The target is NAD(P)H-hydrate epimerase from Bacillota.

Target sequence: MHFVTGEKMRKIDKYCIENLGIPAIVLMENAALKVLKHLHTDKLKKYIIVAATGNNGGDGLAVARHLITMDKEVKVFILGSLDKTSKCFSINYNILKNMEADIQVIKNQNNINNLKKEIKKGDIVIDSIFGTGLSKSIKGEYKETIKVINKYSKHILSIDIPSGLNCDTGEIYNVCIKANETVTLQLNKKGFLNPNAKDYTGEVLIERIGMPPNIVDIF

Starting nanobody, numbered sequentially along the chain: QVQLQESGGGLVQAGGSLRLSCAASGSIDNVVMRGWYRQAPGKEREFVAGIESDGDVNYADSVKGRFTISRDNAKNTVYLQMNSLKPEDTAVYYCAVIEYEISPKFPNTERLYFYWGQGTQVTVSS

The two are predicted to dock like this:
Amino acid sequence: MHFVTGEKMRKIDKYCIENLGIPAIVLMENAALKVLKHLHTDKLKKYIIVAATGNNGGDGLAVARHLITMDKEVKVFILGSLDKTSKCFSINYNILKNMEADIQVIKNQNNINNLKKEIKKGDIVIDSIFGTGLSKSIKGEYKETIKVINKYSKHILSIDIPSGLNCDTGEIYNVCIKANETVTLQLNKKGFLNPNAKDYTGEVLIERIGMPPNIVDIF
Amino acid sequence: QVQLQESGGGLVQAGGSLRLSCAASGSIDNVVMRGWYRQAPGKEREFVAGIESDGDVNYADSVKGRFTISRDNAKNTVYLQMNSLKPEDTAVYYCAVIEYEISPKFPNTERLYFYWGQGTQVTVSS
């Protein structure tokens, strides 16, 4: 198993999509199914998904779609602009809209208060805000949302990496999700070598999402 | 069960060198990385250097160019050569093994698990 930087992970993703021809949406669907394994669907009923508008958020929306088809209560909260979304996010967002899923966009304190209310009633929160692409301090609604998730959640699962953790160093930028579990996708991140990152990652679970086993050796 | 024993610590003058050794015994199946961590007084434990099962090495920025990690698979031992030592390198140095463990809850899923040695003191005087 290799520990990779965020930069190397992005190069590997790009190679799989552009050179091997694996559609990005196929990798996202595989990721969502692997995350779903860890969501205790035999026991839990109410799921809160908090997603930004990139591919980490798209993974969360794909998970939400599956949970809805399993007759679970799902509340989706979106951070960021719906005018600036990744392609795969948009695909799953449009599917969720067509399914009439419960989706709210966090624009202000009222929306954050609604999130807090739903978290208190929920069984688990899925952190789908920032993945390996985070490079700056977290501000505004993102920062306040992370604080609310940390304070009021019964259980938190982060997709790929806790939002706010530097994937290369394992240090936090200024605020970070304190997950009970992190389902990291395909490869370990160098930041997991930092033992202090465990306070934020919780248990790190590695799931392979359909990339060839020798892909790391190419770079 | 893995047993880790560090040796090679001690007192050294600034600019000097030390070589740490970590011998492993017991079952070490599914090893992902063997490495060195350190904890200075009043500080959190931090990563220093690691060597992955395929031979790839990782260093903390603070030690790059000064420290070298290596291994002897026949002796099941990992070494940390520490050159150009500085007072800020003063710490307890811990050997570590990082393994995949099969998740007890999800047998098709692997989790990262750390095993630690007892630690060896390195003191660098000015």

All structures and binding effects described here are computed predictions, and none is an experimental measurement.

In CDR3, the binder's Ile98 only grazes target Phe3 and Leu193. In what direction, if any, would changing isoleucine 98 to valine move binding?

Prediction: In neither direction; modelled binding stays about the same, and the starting design remains the parent. Val98 still grazes Phe3 but no longer reaches Leu193. Elsewhere, binder Tyr100 picks up target His2, while binder Lys105 and Leu112 let go of target His40 and Ile206, respectively. A slightly smaller nonpolar side chain seems adequate here.

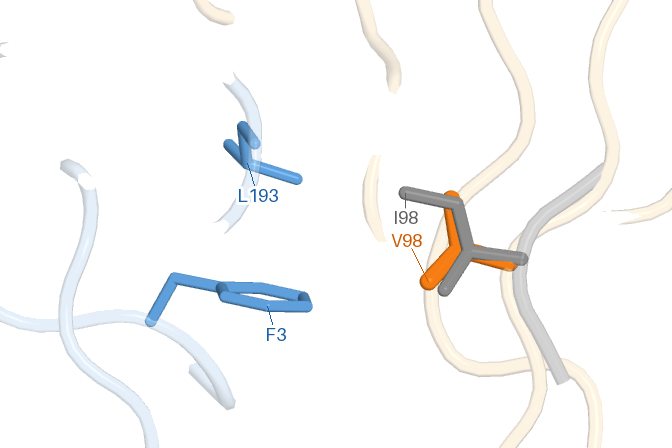
Isoleucine 98 to valine, with the old side chain in gray, the new one in orange, and target Phe3 and Leu193 in blue. These views use one predicted model apiece and draw its polar contacts as dashes; the discussion ignores those that don't recur across predictions.

Tyr100, also in the binder's CDR3, rests against target Met1 and Ile206. Does changing tyrosine 100 to arginine weaken the interaction?

Prediction: No, the computed interaction is essentially unaffected, and the parent is kept. Arg100 just brushes Met1. Binder Glu110 gains contact with target Ile206, but the hydrogen bonds from binder Lys105 to target His40 and from binder Leu112 to target Val204 disappear. The aromatic ring appears dispensable.

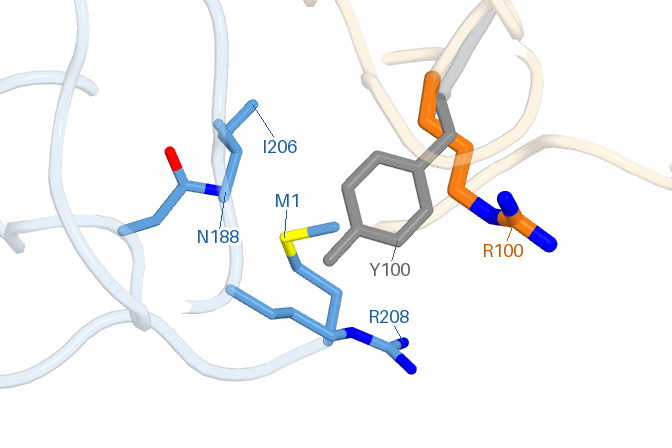
Tyrosine 100 to arginine, with target Met1, Asn188, Ile206 and Arg208.

The binder's Glu52, in CDR2, hydrogen-bonds to target His2. Is binding diminished in the candidate that changes glutamate 52 to histidine?

Prediction: Yes, expected binding is greatly diminished, and the change is dropped. No reliable bound arrangement emerges, so there are no new contacts to inspect. A shorter, mostly neutral ring may be unable to stand in for the flexible, acidic glutamate.

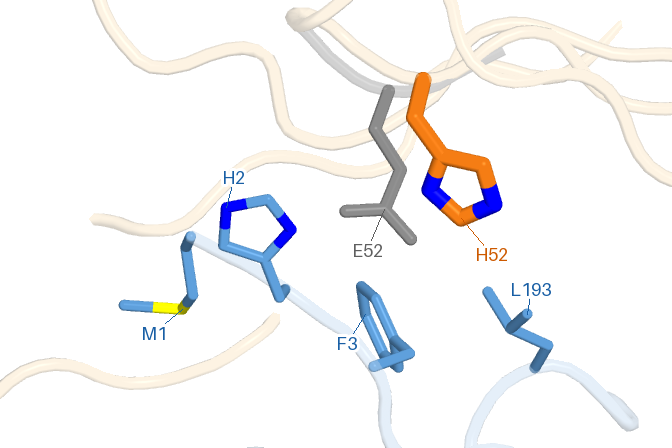
Glutamate 52 to histidine, with target Met1, His2, Phe3 and Leu193.

Thr109 in the binder's CDR3 hydrogen-bonds to target Lys37 and Glu207 and lies against His38 and Leu205. Does changing threonine 109 to tyrosine strengthen binding?

Prediction: No, predicted binding gets much weaker, so threonine stays. The candidate cannot be placed on the target with confidence. Threonine fits between a target helix and strand, and tyrosine probably crowds that space while holding its hydroxyl too far out for the same bonds.

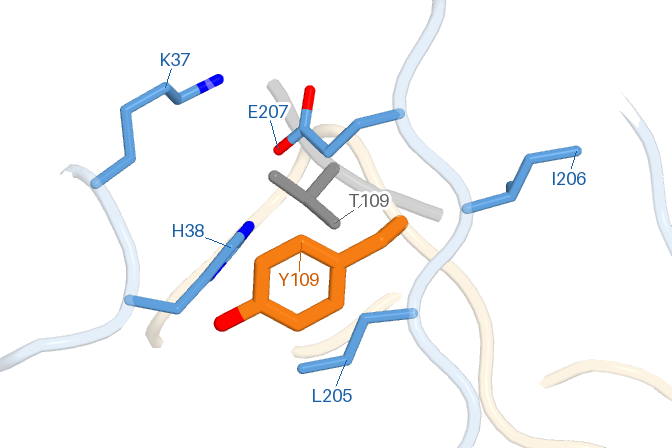
Threonine 109 to tyrosine, with target Lys37, His38, Leu205, Ile206 and Glu207.

The parent still has Ile98, lightly touching target Phe3 and Leu193. Is changing isoleucine 98 to threonine tolerated without loss of affinity?

Prediction: No, much of the modelled affinity is lost, and the candidate is set aside. Its position on the target is uncertain. Since the similarly shaped valine is tolerated, the likely problem is polarity: a hydroxyl may be costly in these nonpolar surroundings, or may unsettle the binder's own loop.

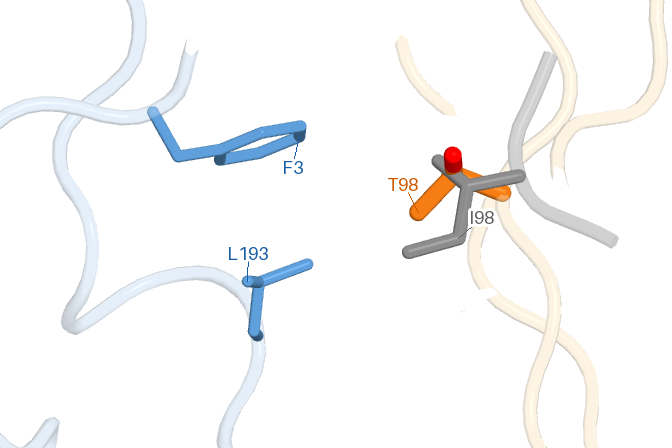
Isoleucine 98 to threonine, with target Phe3 and Leu193.

Asp56, in the binder's CDR2, makes only glancing contact with target His2. Which way, if at all, would changing aspartate 56 to glutamate move binding?

Prediction: Upward; computed binding improves, and this candidate becomes the parent. Glu56 carries the same charge on a longer side chain but finds no lasting target partner in this model, and binder Lys105 loses its hold on target His40. The contacts do not explain the gain.

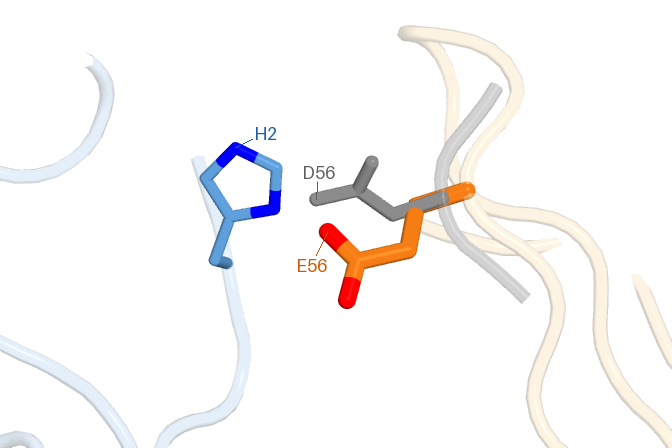
Aspartate 56 to glutamate, with target His2.

The binder's Arg111, in CDR3, lies against Glu203 on a target strand and forms a salt bridge with it. Does changing arginine 111 to histidine weaken the interaction?

Prediction: Yes, it sharply weakens the predicted interaction, and arginine is retained. The modelling gives no dependable complex. Histidine is shorter and usually uncharged, so it probably cannot maintain the pairing with Glu203.

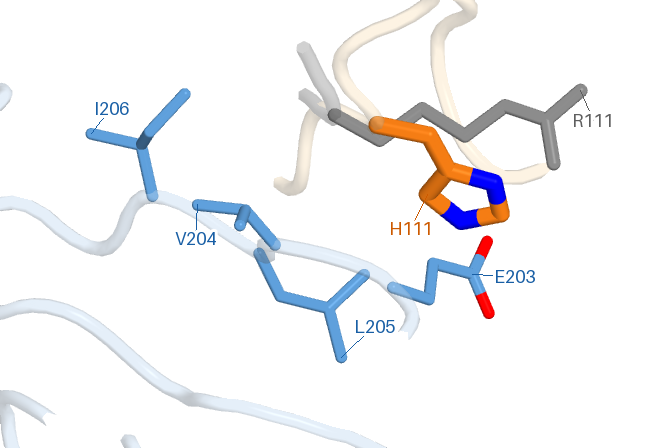
Arginine 111 to histidine, with target Glu203, Val204, Leu205 and Ile206.

In the current parent, Glu52 of CDR2 sits against target His2. Is binding diminished by changing glutamate 52 to methionine?

Prediction: Yes, modelled binding is severely diminished, and the parent stands. No trustworthy binding geometry is found. Methionine is flexible and roughly as long as glutamate, which suggests that reach alone is insufficient without the carboxylate.

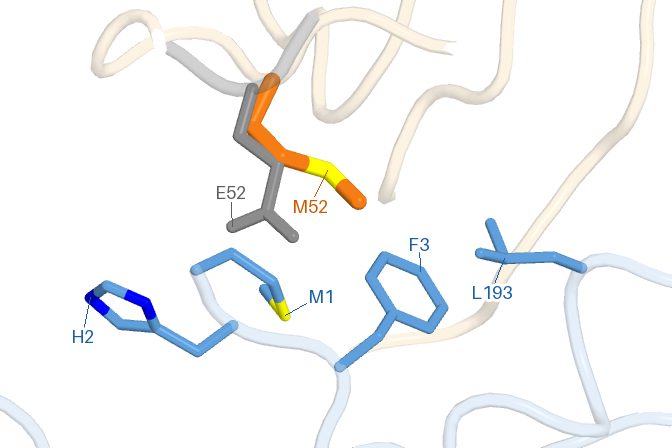
Glutamate 52 to methionine, with target Met1, His2, Phe3 and Leu193.

Target His2, the partner of binder Glu52, belongs to the loop that begins the target chain. Does changing glutamate 52 to tyrosine strengthen binding there?

Prediction: No, binding is expected to be far weaker, and the change is not kept. The complex is too uncertain to read contacts from. Tyrosine can hydrogen-bond, but its bulky, neutral ring apparently makes a poor substitute for the acid.

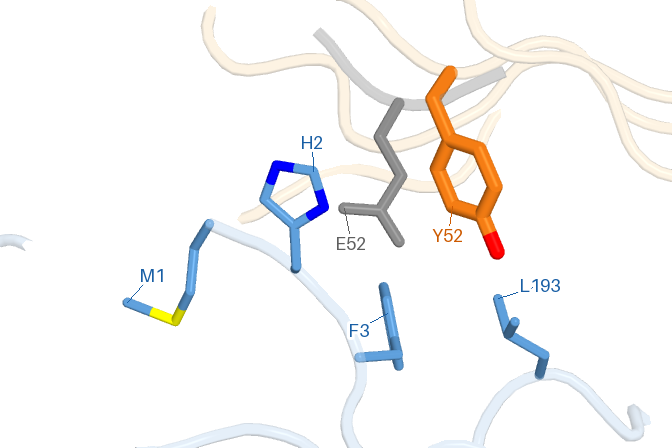
Glutamate 52 to tyrosine, with target Met1, His2, Phe3 and Leu193.

With binder Glu52 still resting on target His2, is changing glutamate 52 to tryptophan tolerated without loss of affinity?

Prediction: No, computed affinity falls steeply, and glutamate stays. Again, no convincing bound structure results. Bulk may contribute, but histidine, methionine, tyrosine and tryptophan all remove the negative charge, and that is the simplest inference for their shared outcome.

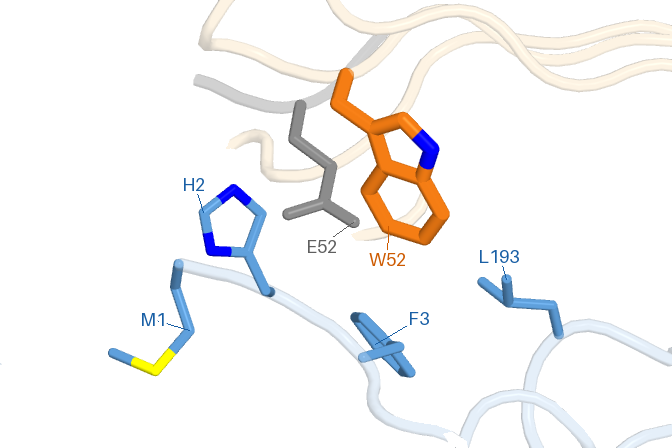
Glutamate 52 to tryptophan, with target Met1, His2, Phe3 and Leu193.

Glu110 in the binder's CDR3 forms a salt bridge with target Arg208, and its backbone hydrogen-bonds to that of target Ile206. In what direction, if any, would changing glutamate 110 to lysine move binding?

Prediction: Upward; predicted binding improves, and Lys110 joins Glu56 in the new parent. The salt bridge goes, the backbone bond survives, and binder Thr109 now also presses against target Glu207. Backbone pairing seems to matter more here than the bridge. A positive charge might suit this strand, which carries Glu203 and Glu207, though no new salt bridge appears.

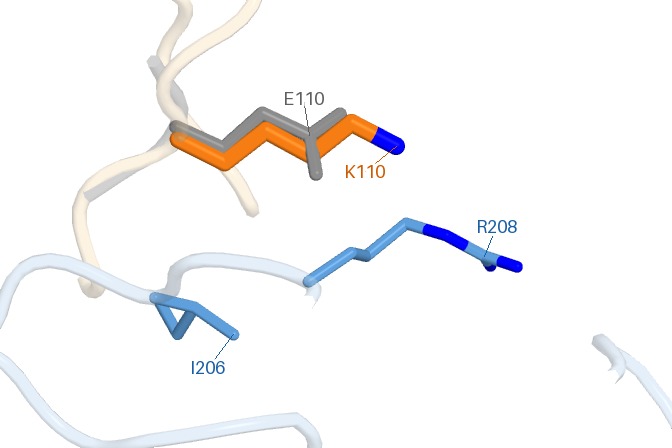
Glutamate 110 to lysine, with target Ile206 and Arg208.

In this parent, Ser53 of CDR2 hydrogen-bonds to target His2. Does changing serine 53 to glycine weaken the interaction?

Prediction: Yes, the modelled interaction weakens, so serine is kept. Gly53 has no persistent contact with the target. The missing hydrogen bond is the likely cost, and glycine may also make the loop more mobile.

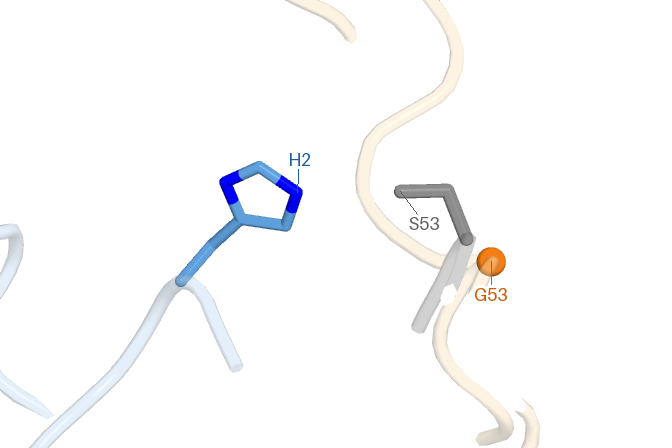
Serine 53 to glycine, with target His2.

The binder's Leu112, in CDR3, nestles among target Phe3, Asn188, Phe192, Val204 and Ile206, with a hydrogen bond between its backbone and that of Val204. Is binding diminished in the candidate that changes leucine 112 to isoleucine?

Prediction: Yes, computed binding is greatly diminished, and leucine remains. Ile112 touches only Val204 and Ile206 and loses the backbone bond, while the binder's contacts around target Met1 and His2 rearrange. Isoleucine is the same size but branches next to the backbone, which probably spoils both its fit in this largely hydrophobic pocket and its pairing with the strand.

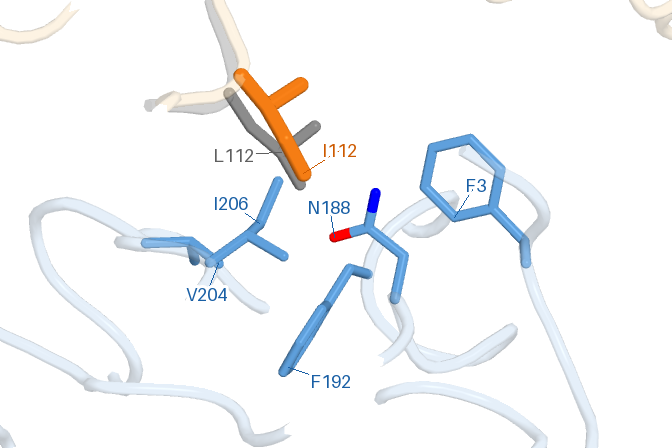
Leucine 112 to isoleucine, with target Phe3, Asn188, Phe192, Val204 and Ile206.

Tyr100 in the parent's CDR3 now hydrogen-bonds to target His2 and Asn188 and leans on His2 and Ile206. Does changing tyrosine 100 to glutamate strengthen binding?

Prediction: Yes, it strengthens predicted binding, and the change is carried forward. Glu100 keeps only the hydrogen bond to Asn188. Binder Met33 gains packing against target Phe3, as does binder Lys110 against target Ile206, while binder Ile98, Arg111 and Leu112 lose packing against target Phe3, Glu203 and Ile206, respectively. As with arginine, the ring seems unnecessary, but these mixed shifts give no clear reason for the improvement.

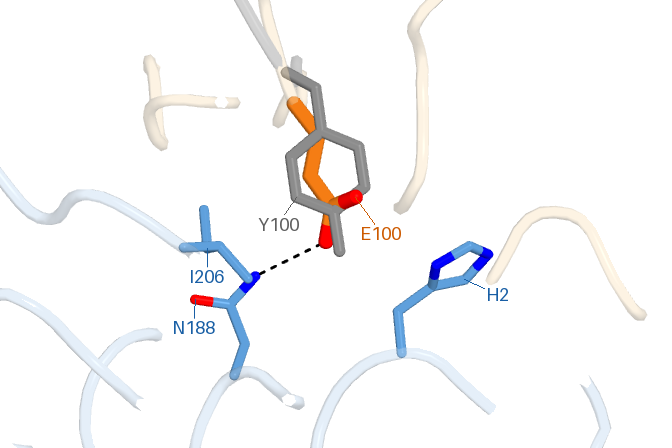
Tyrosine 100 to glutamate, with target His2, Asn188 and Ile206.

The best design overall combines aspartate 56 to glutamate, tyrosine 100 to glutamate and glutamate 110 to lysine. It is predicted to bind far better than the starting nanobody, with a confidently modelled interface in which binder Glu56 now rests against target Met1.

Final sequence: QVQLQESGGGLVQAGGSLRLSCAASGSIDNVVMRGWYRQAPGKEREFVAGIESDGEVNYADSVKGRFTISRDNAKNTVYLQMNSLKPEDTAVYYCAVIEEEISPKFPNTKRLYFYWGQGTQVTVSS

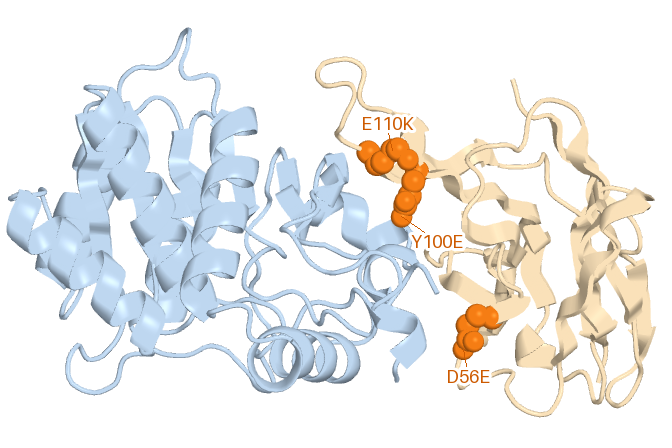
The whole final complex, with the target in pale blue, the binder in pale orange and the side chains that differ from the start as orange spheres.

What does this target want from a binder? The predictions favor a CDR3 that follows the target strand from Glu203 to Glu207, held by backbone hydrogen bonds from binder positions 110 and 112. Along it they favor a small, hydrogen-bonding threonine at 109, lysine over glutamate at 110, a long, positive arginine at 111 to meet target Glu203, and leucine at 112 against target Phe3 and Val204. Nearby, binder position 98 suits nonpolar isoleucine or valine, and position 100 does best, among the residues tried, with a glutamate bonded to target Asn188.

Facing target Met1 and His2, the favored CDR2 has glutamate at 52 and 56 and a hydrogen-bonding serine at 53. Binder framework residues Tyr37, Glu44, Arg45, Phe47 and Trp116 cover target Leu193, Pro195 and Asn196 in both the starting and final models, although no candidate tests them.

The predictions argue against aromatic residues or methionine at binder position 52, glycine at 53, threonine at 98, tyrosine at 109, histidine at 111 and even the closely related isoleucine at 112.